# Side-chain substitutions in a minibinder against an N-6 DNA methylase

The target was an N-6 DNA methylase from *Intestinibacter* sp., possibly a single domain of it.

Target sequence: MKLSEEVKNKIIEILDSQEFKSNLYEGLTEEKRKELGQFYTPGKLCIQMIEKFDCDSLSNKNILDPTCGSGNLLIACLIAGADSDKLFGNEYDSIAVDLCRKRLNRCCDILNKPHIKDYQIHQGNALGKWCLTDFSEEYLTKFDPQYIDDENYINNKQKQVSLF

Starting minibinder: MKDLKEILDKIDNAEELEELLKKKQVYKDENGKVRDVVNYNPIKFSEETAKKIKDMLRRLYEFSKEKDFLIVMVIGKSLVRIN

Predicted complex (target, then binder):
């Protein structure tokens, strides 16, 4: 897909700002700030990834980053027009998970979009079965009651888990 | 051959997986300098780790096809798109 110059400039402005870099929250050790900075995906790289999608819009698209870190790719998708309730992430580092939720919600405030729910960002090992289980029946039904009554959704989640 | 599943089925060892994931992206920074995507050192995988990564990518590919998900990620500081 092709992003407008306005959207690209906003992605770079937000993600490359000091507020959104690894210095976002107080209470982090210097070692943790350095670690988070080493894995920080620059806004220009996020744009390159998004423009490689074979779709014309991110609206109404479910988007998953199974190694999301503090959330840069998901944040870039949100700025590029993704719906905040359709962004999902997994990350092993519990501090990065907390930052991902906070940084996404800060971006939601800037864009005047609803905050994400905590279950949208899961803590887990990407090399395990987390991605099939965490976006399956148990996790979604715990935080969104409408999924309890959707038998088509439940059957599709069970089918996906069994393909591996 | 662009189907990620078909590509993963042909990868037999850690070195072949590393070559798949080493595709570099370049961009110009705010000073006009050309930068590597990650300015990262290449990641070496054990055969056990490479198998786990291959299995994870296959599961994510099947998940994306059946649930209509867009999947985007960084593995070993390489950008990976699935779809």
């Amino acid at each position: 897909m092709k992003l407008s110059e306005e959207v690209k400039n906003k992605i770079i402005e937000i993600l490359d700002s000091q507020e959104f870099k690894s210095n976002l929250y107080e209470g982090l050790t210097e070692e943790k700030r350095k670690e988070l900075g080493q894995f920080y995906t620059p806004g220009k790289l996020c744009i390159q990834m998004i423009e490689k999608f074979d779709c014309d819009s991110l609206s109404n698209k479910n988007i998953l980053d199974p190694t999301c870190g503090s959330g840069n790719l998901l944040i870039a998708c949100l700025i590029a027009g993704a719906d905040s309730d359709k962004l999902f992430g997994n990350e092993y580092d519990s501090i990065a998970v907390d930052l991902c939720r906070k940084r996404l919600n800060r971006c939601c405030d800037i864009l005047n979009k609803p905050h994400i729910k905590d279950y949208q960002i899961h803590q887990g090992n990407a090399l395990g079965k987390w991605c099939l289980t965490d976006f399956s029946e148990e996790y979604l039904t715990k935080f969104d009651p409408q999924y309890i009554d959707d038998e088509n959704y439940i059957n599709n989640k069970q089918k996906q888990v069994s393909l591996f | 051959m662009k189907d990620l599943k078909e590509i993963l089925d042909k990868i037999d060892n850690a070195e072949e997986l590393e070559e798949l994931l080493k595709k570099k992206q370049v961009y110009k920074d705010e000073n006009g300098k050309v930068r590597d995507v990650v300015n990262y050192n290449p990641i070496k995988f054990s055969e056990e780790t490479a198998k786990k990564i291959k299995d994870m990518l296959r599961r994510l590919y099947e998940f994306s096809k059946e649930k209509d998900f867009l999947i985007v990620m960084v593995i070993g500081k390489s950008l990976v798109r699935i779809n």

All structures and effects on binding described here were computed, not measured.

## The third helix and third strand

Trial 1 combined the binder substitutions E30->R, M56->I, K67->Q and D68->S, and was predicted to impair binding severely. The complex could not be modelled reliably, and the parent was kept. Of these positions, only M56 had made substantial contact, reaching from the third helix to target A126 and L127. A shorter, branched isoleucine may have fitted poorly there, although no substitution was tested alone.

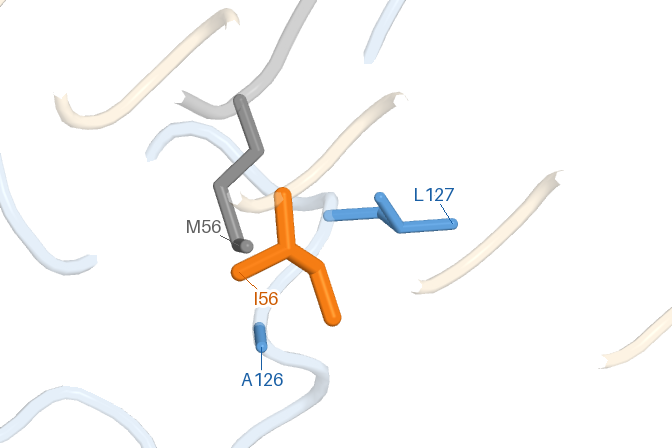
M56->I beside target A126 and L127, with the old side chain in gray, the new in orange and target residues in blue. These views use one predicted model apiece and draw its polar contacts as dashes; the text goes by what most predictions agree on, which may be fewer bonds.

In trial 2, E66->D with M73->Q was expected to reduce affinity sharply, again leaving no dependable pose. Binder E66 had no stable contact, whereas M73, in the third strand, had rested against target P66. A polar amide was plausibly a poor partner for that nonpolar ring.

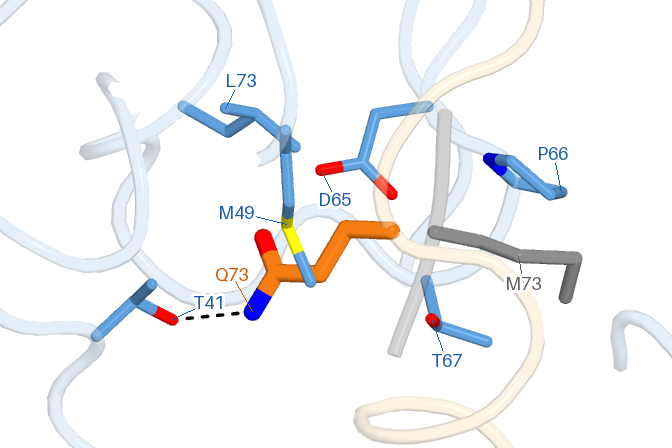
M73->Q with target M49, P66, T67 and nearby residues.

Trial 3 introduced K52->E, L70->I, V72->I and N83->Q, which were predicted to improve binding and became part of the parent. Binder positions 70 and 72 kept their backbone hydrogen bonds to target N62 and L64. The larger I72 added target I63 and D65 to its contacts with M49, F53 and L73, while I70 gave up I63. Binder E52 still touched target L127, and Q83 gained a hydrogen bond to the target D54 backbone. Fuller packing and isoleucine's preference for strands may both have helped.

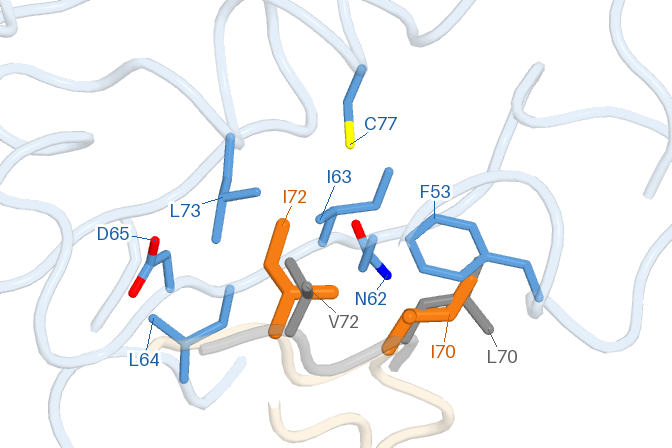
V72->I and L70->I against target F53, N62 to D65 and L73.

## The central strand and surrounding loops

The pair V38->E and L79->P, in trial 4, was predicted to leave binding essentially unchanged and was not retained. Binder position 38 lost a marginal contact with target L45, and loop position 79 lost both L45 and M49. The pose shifted and binder V74 reached target M49, perhaps compensating.

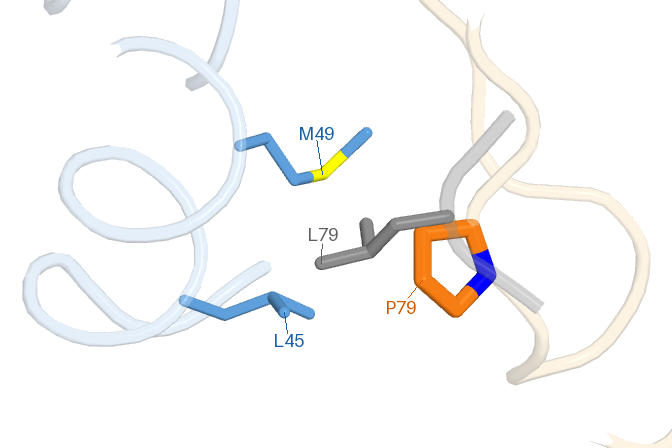
L79->P near target L45 and M49.

A large reduction in affinity was expected from M56->E and F69->Q in trial 5, for which no credible complex emerged. Binder M56 had covered target A126 and L127, and F69 had lain against target N62, L64 and F88. Placing a charge and an amide on these largely nonpolar patches probably carried a desolvation cost.

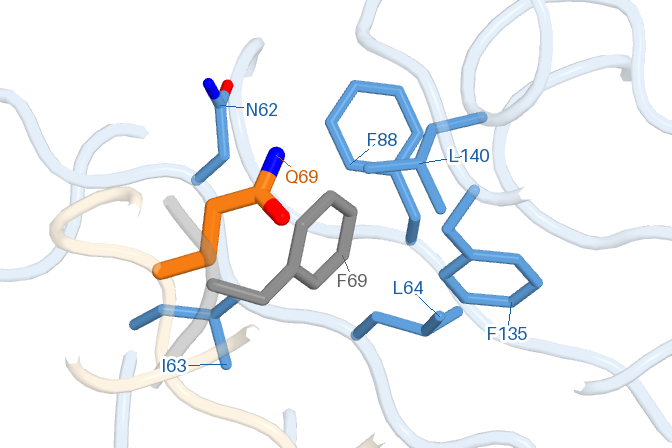
F69->Q among target N62, L64, F88 and their neighbours.

Trial 6 brought together N41->T, I72->L, M73->V and L79->M, and was predicted to impair binding greatly. The binder could not be placed with confidence. Its I72 had sat among target M49, F53 and L73, M73 against P66, and L79 against L45 and M49, while N41 had no lasting contact. Even hydrophobic replacements failed as a set, suggesting that shape mattered along the third strand.

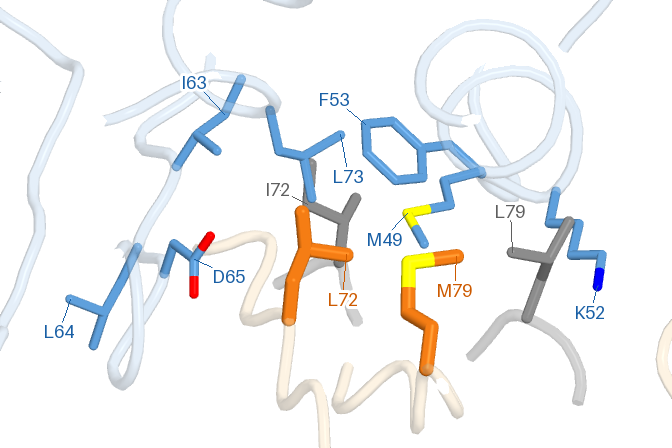
I72->L and L79->M with target M49, F53, L64 and L73.

In trial 7, N39->F and G76->P were expected to enhance affinity greatly, and both were carried forward. Neither position had held a steady contact before. Now binder P76 met target T67, and F39, in the second strand, grazed target M49. In a shifted pose, binder V34 and D36 also engaged target D54, although Q25 lost its hydrogen bond to target K52. Proline may have stiffened the loop after the third strand, but its contribution was not isolated.

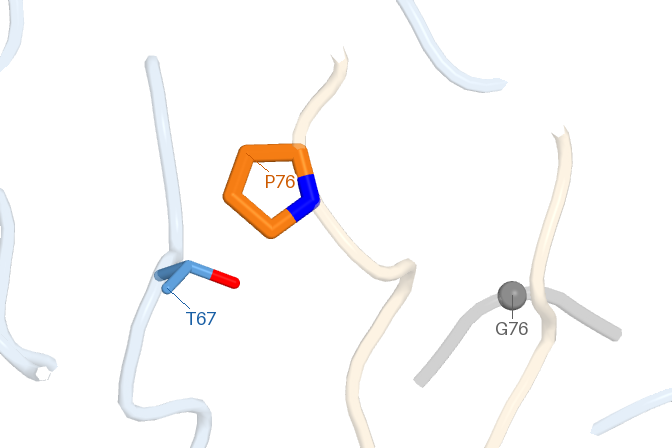
G76->P beside target T67, with the old binder laid onto the new pose.

Trial 8, D68->T with I71->T, was predicted to impair binding markedly. Binder T68 gained a backbone hydrogen bond to target N62, but position 71 exchanged target L64 for P66, and binder L60 lost P66. The smaller, polar threonine probably covered the leucine less well.

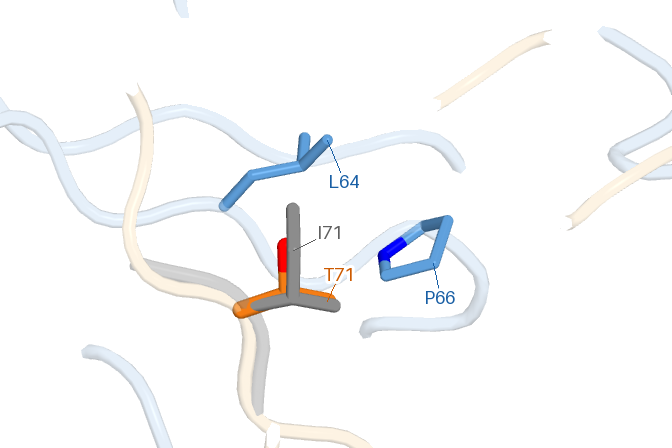
I71->T between target L64 and P66.

## The surface around target L64

The substitutions of trial 9, F63->H, D68->N, F69->Y and R81->H, were expected to reduce affinity. Binder H63 hydrogen-bonded to the target L132 backbone and touched T133, but left L64. Binder Y69 traded target I63 for F135, while positions 68 and 81 stayed marginal or free. The new polar bond apparently did not repay the lost hydrophobic contact.

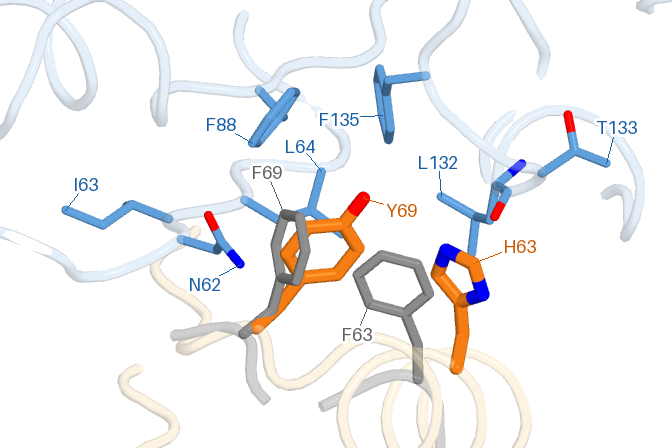
F69->Y and F63->H near target L64, F88, L132 and F135.

For trial 10, with D68->A, I71->T, K77->S and R81->E, the prediction was severely impaired binding. Binder T71 again moved from target L64 to P66, while the other substituted positions remained weakly engaged or free. This repetition strengthened the inference that position 71 needed a larger nonpolar side chain, though position 68 changed both times too.

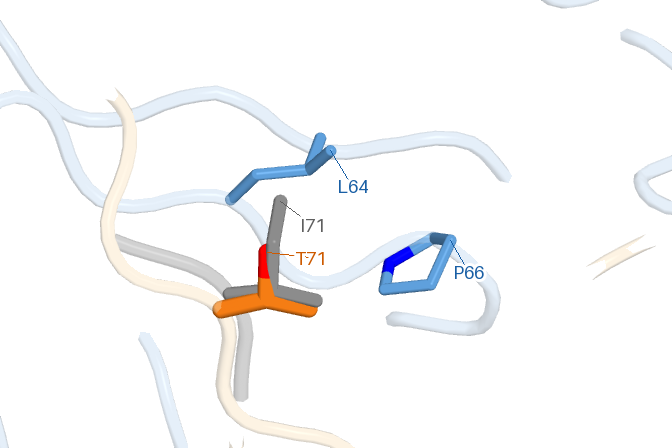
I71->T with target L64 and P66.

Trial 11 paired I71->K with I72->R and was expected to reduce affinity drastically, yielding no trustworthy pose. The isoleucines had faced target L64 and the cluster around M49, F53 and L73, respectively. Burying positive charges against such residues was probably too costly.

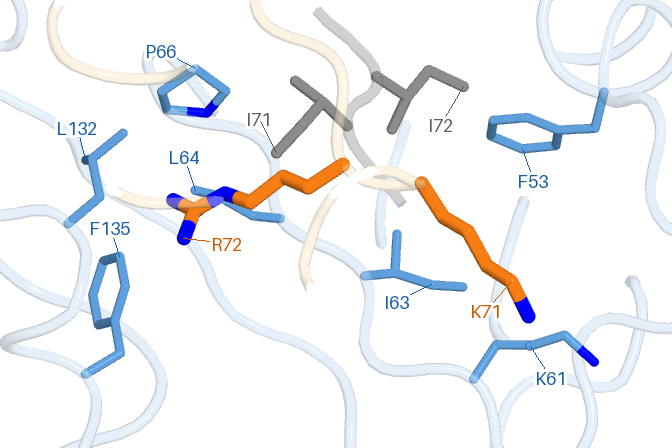
I72->R and I71->K near target F53, I63 and L64, with the variant laid onto the parent's pose.

In trial 12, D36->K, F69->W, I70->L and S78->G were predicted to impair binding strongly. Binder D36 had hydrogen-bonded to the backbone of target D54 and C55, whereas K36 merely brushed F53. Binder W69 exchanged target I63 for L132, L70 kept the earlier contacts, and G78 largely released target F39. The lost bonds and the bulkier ring were both plausible causes.

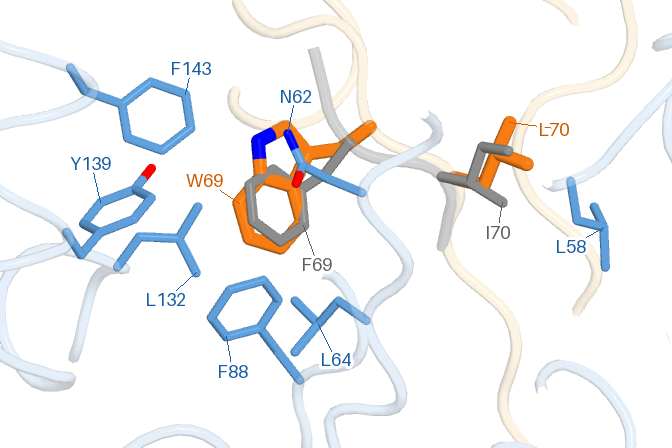
I70->L and F69->W with target N62, L64, F88 and L132.

Trial 13 enlarged two side chains, V38->L and F63->W, and was expected to reduce affinity. Binder position 38 kept target M49, K52 and F53, and position 63 kept L64 and L132. Binder L60 lost target L132, perhaps through crowding, but the contacts otherwise explained little.

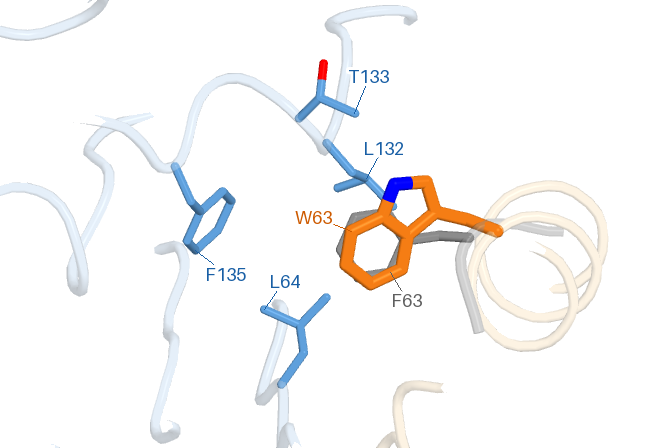
F63->W against target L64, L132, T133 and F135.

## The interface margins and the C-terminal tail

Trial 14, F39->Y with I82->L, was predicted to improve binding and supplied the next parent. Binder Y39 lay against target L45 and M49, where phenylalanine had only skimmed M49. Position 82, previously unengaged, now met target T67 and L127 and formed a backbone hydrogen bond with A126. Binder D36 lost its target D54 contacts, while V34 gained a hydrogen bond there. Leucine, branching farther from the backbone, may have let the tail settle.

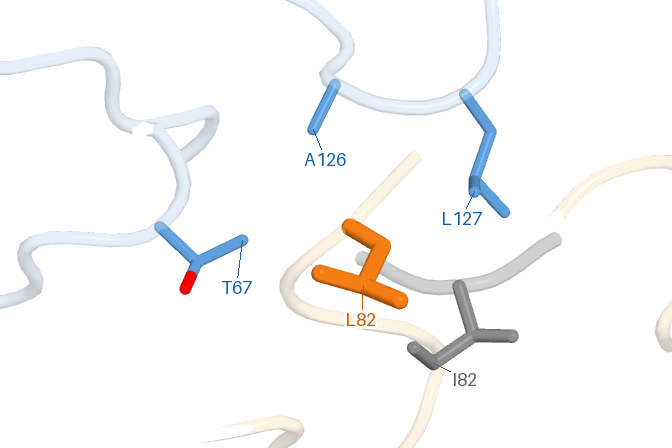
I82->L beside target T67, A126 and L127.

Affinity was expected to fall steeply in trial 15, which combined Y39->L, I53->V, F63->D and K67->D. Binder L39 kept only a slight contact with target M49, and V53 lost its faint one with L127. Binder D63 retained target L132 but lost L64 and T133, while D67 swapped target S136 for a backbone hydrogen bond to N62. Removing two aromatic rings probably left nonpolar surface uncovered.

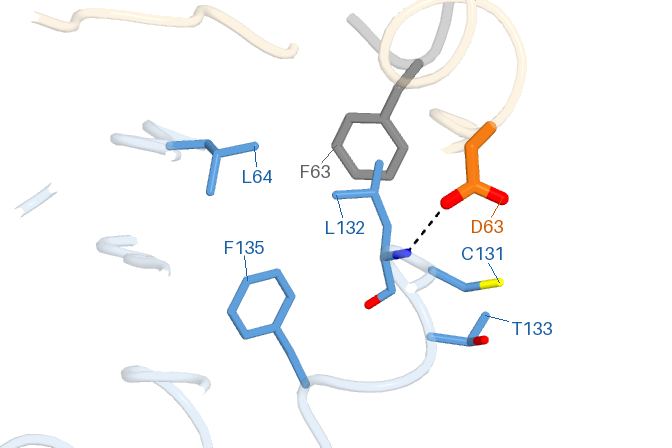
F63->D near target L64, L132, T133 and F135.

Trial 16 made V26->T, I70->V, M73->K and L82->I, and was predicted to impair binding heavily. The pose shifted, with binder T26 losing target K52 and the shorter V70 losing F53. Binder K73 scarcely reached target P66, and I82 surrendered all the leucine's contacts. Any of these losses could have contributed.

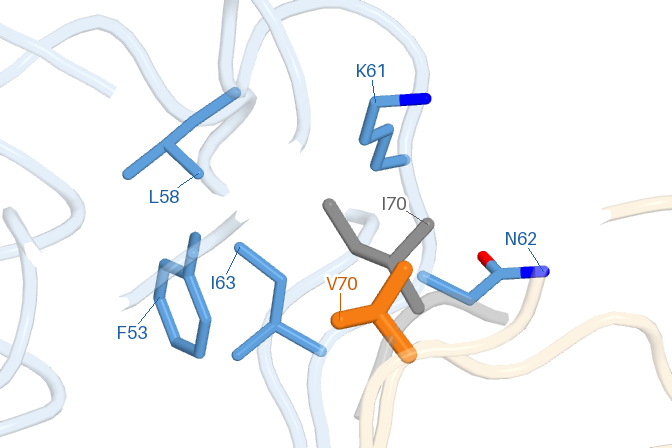
I70->V with target F53, K61, N62 and I63.

## What the target wants from a binder

The best design came from trial 14 and was expected to have much higher affinity than the start. It carried N39->Y, K52->E, L70->I, V72->I, G76->P, I82->L and N83->Q.

Final minibinder: MKDLKEILDKIDNAEELEELLKKKQVYKDENGKVRDVVYYNPIKFSEETAKEIKDMLRRLYEFSKEKDFIIIMVIPKSLVRLQ

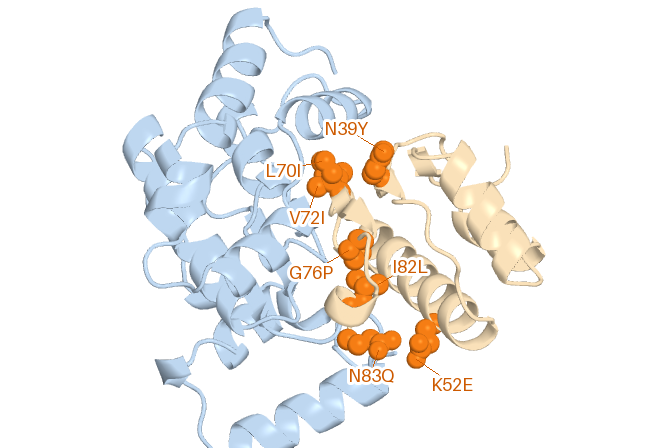
The final complex, with the target pale blue, the binder pale orange and side chains differing from the start as orange spheres.

The predictions favored a binder strand paired through its backbone with target N62 and L64 and lined with hydrophobic side chains. Isoleucine suited binder positions 70 and 72, facing target F53, and position 71, facing target L64, while methionine suited position 73, against target P66. Around this strand, they favored binder F63 and F69 over target L64, L132 and F88, and binder M56 against target A126 and L127. At the margins, binder Y39 covered target L45 and M49, P76 met target F39, and L82 fastened the tail beside target A126.

The models disfavored polar or charged residues at binder positions 56, 63, 69 and 71 to 73, and tryptophan at 63 or 69. Extra hydrogen bonds did not rescue variants that lost nonpolar contacts. Because every trial combined substitutions, these preferences remained inferences about individual positions.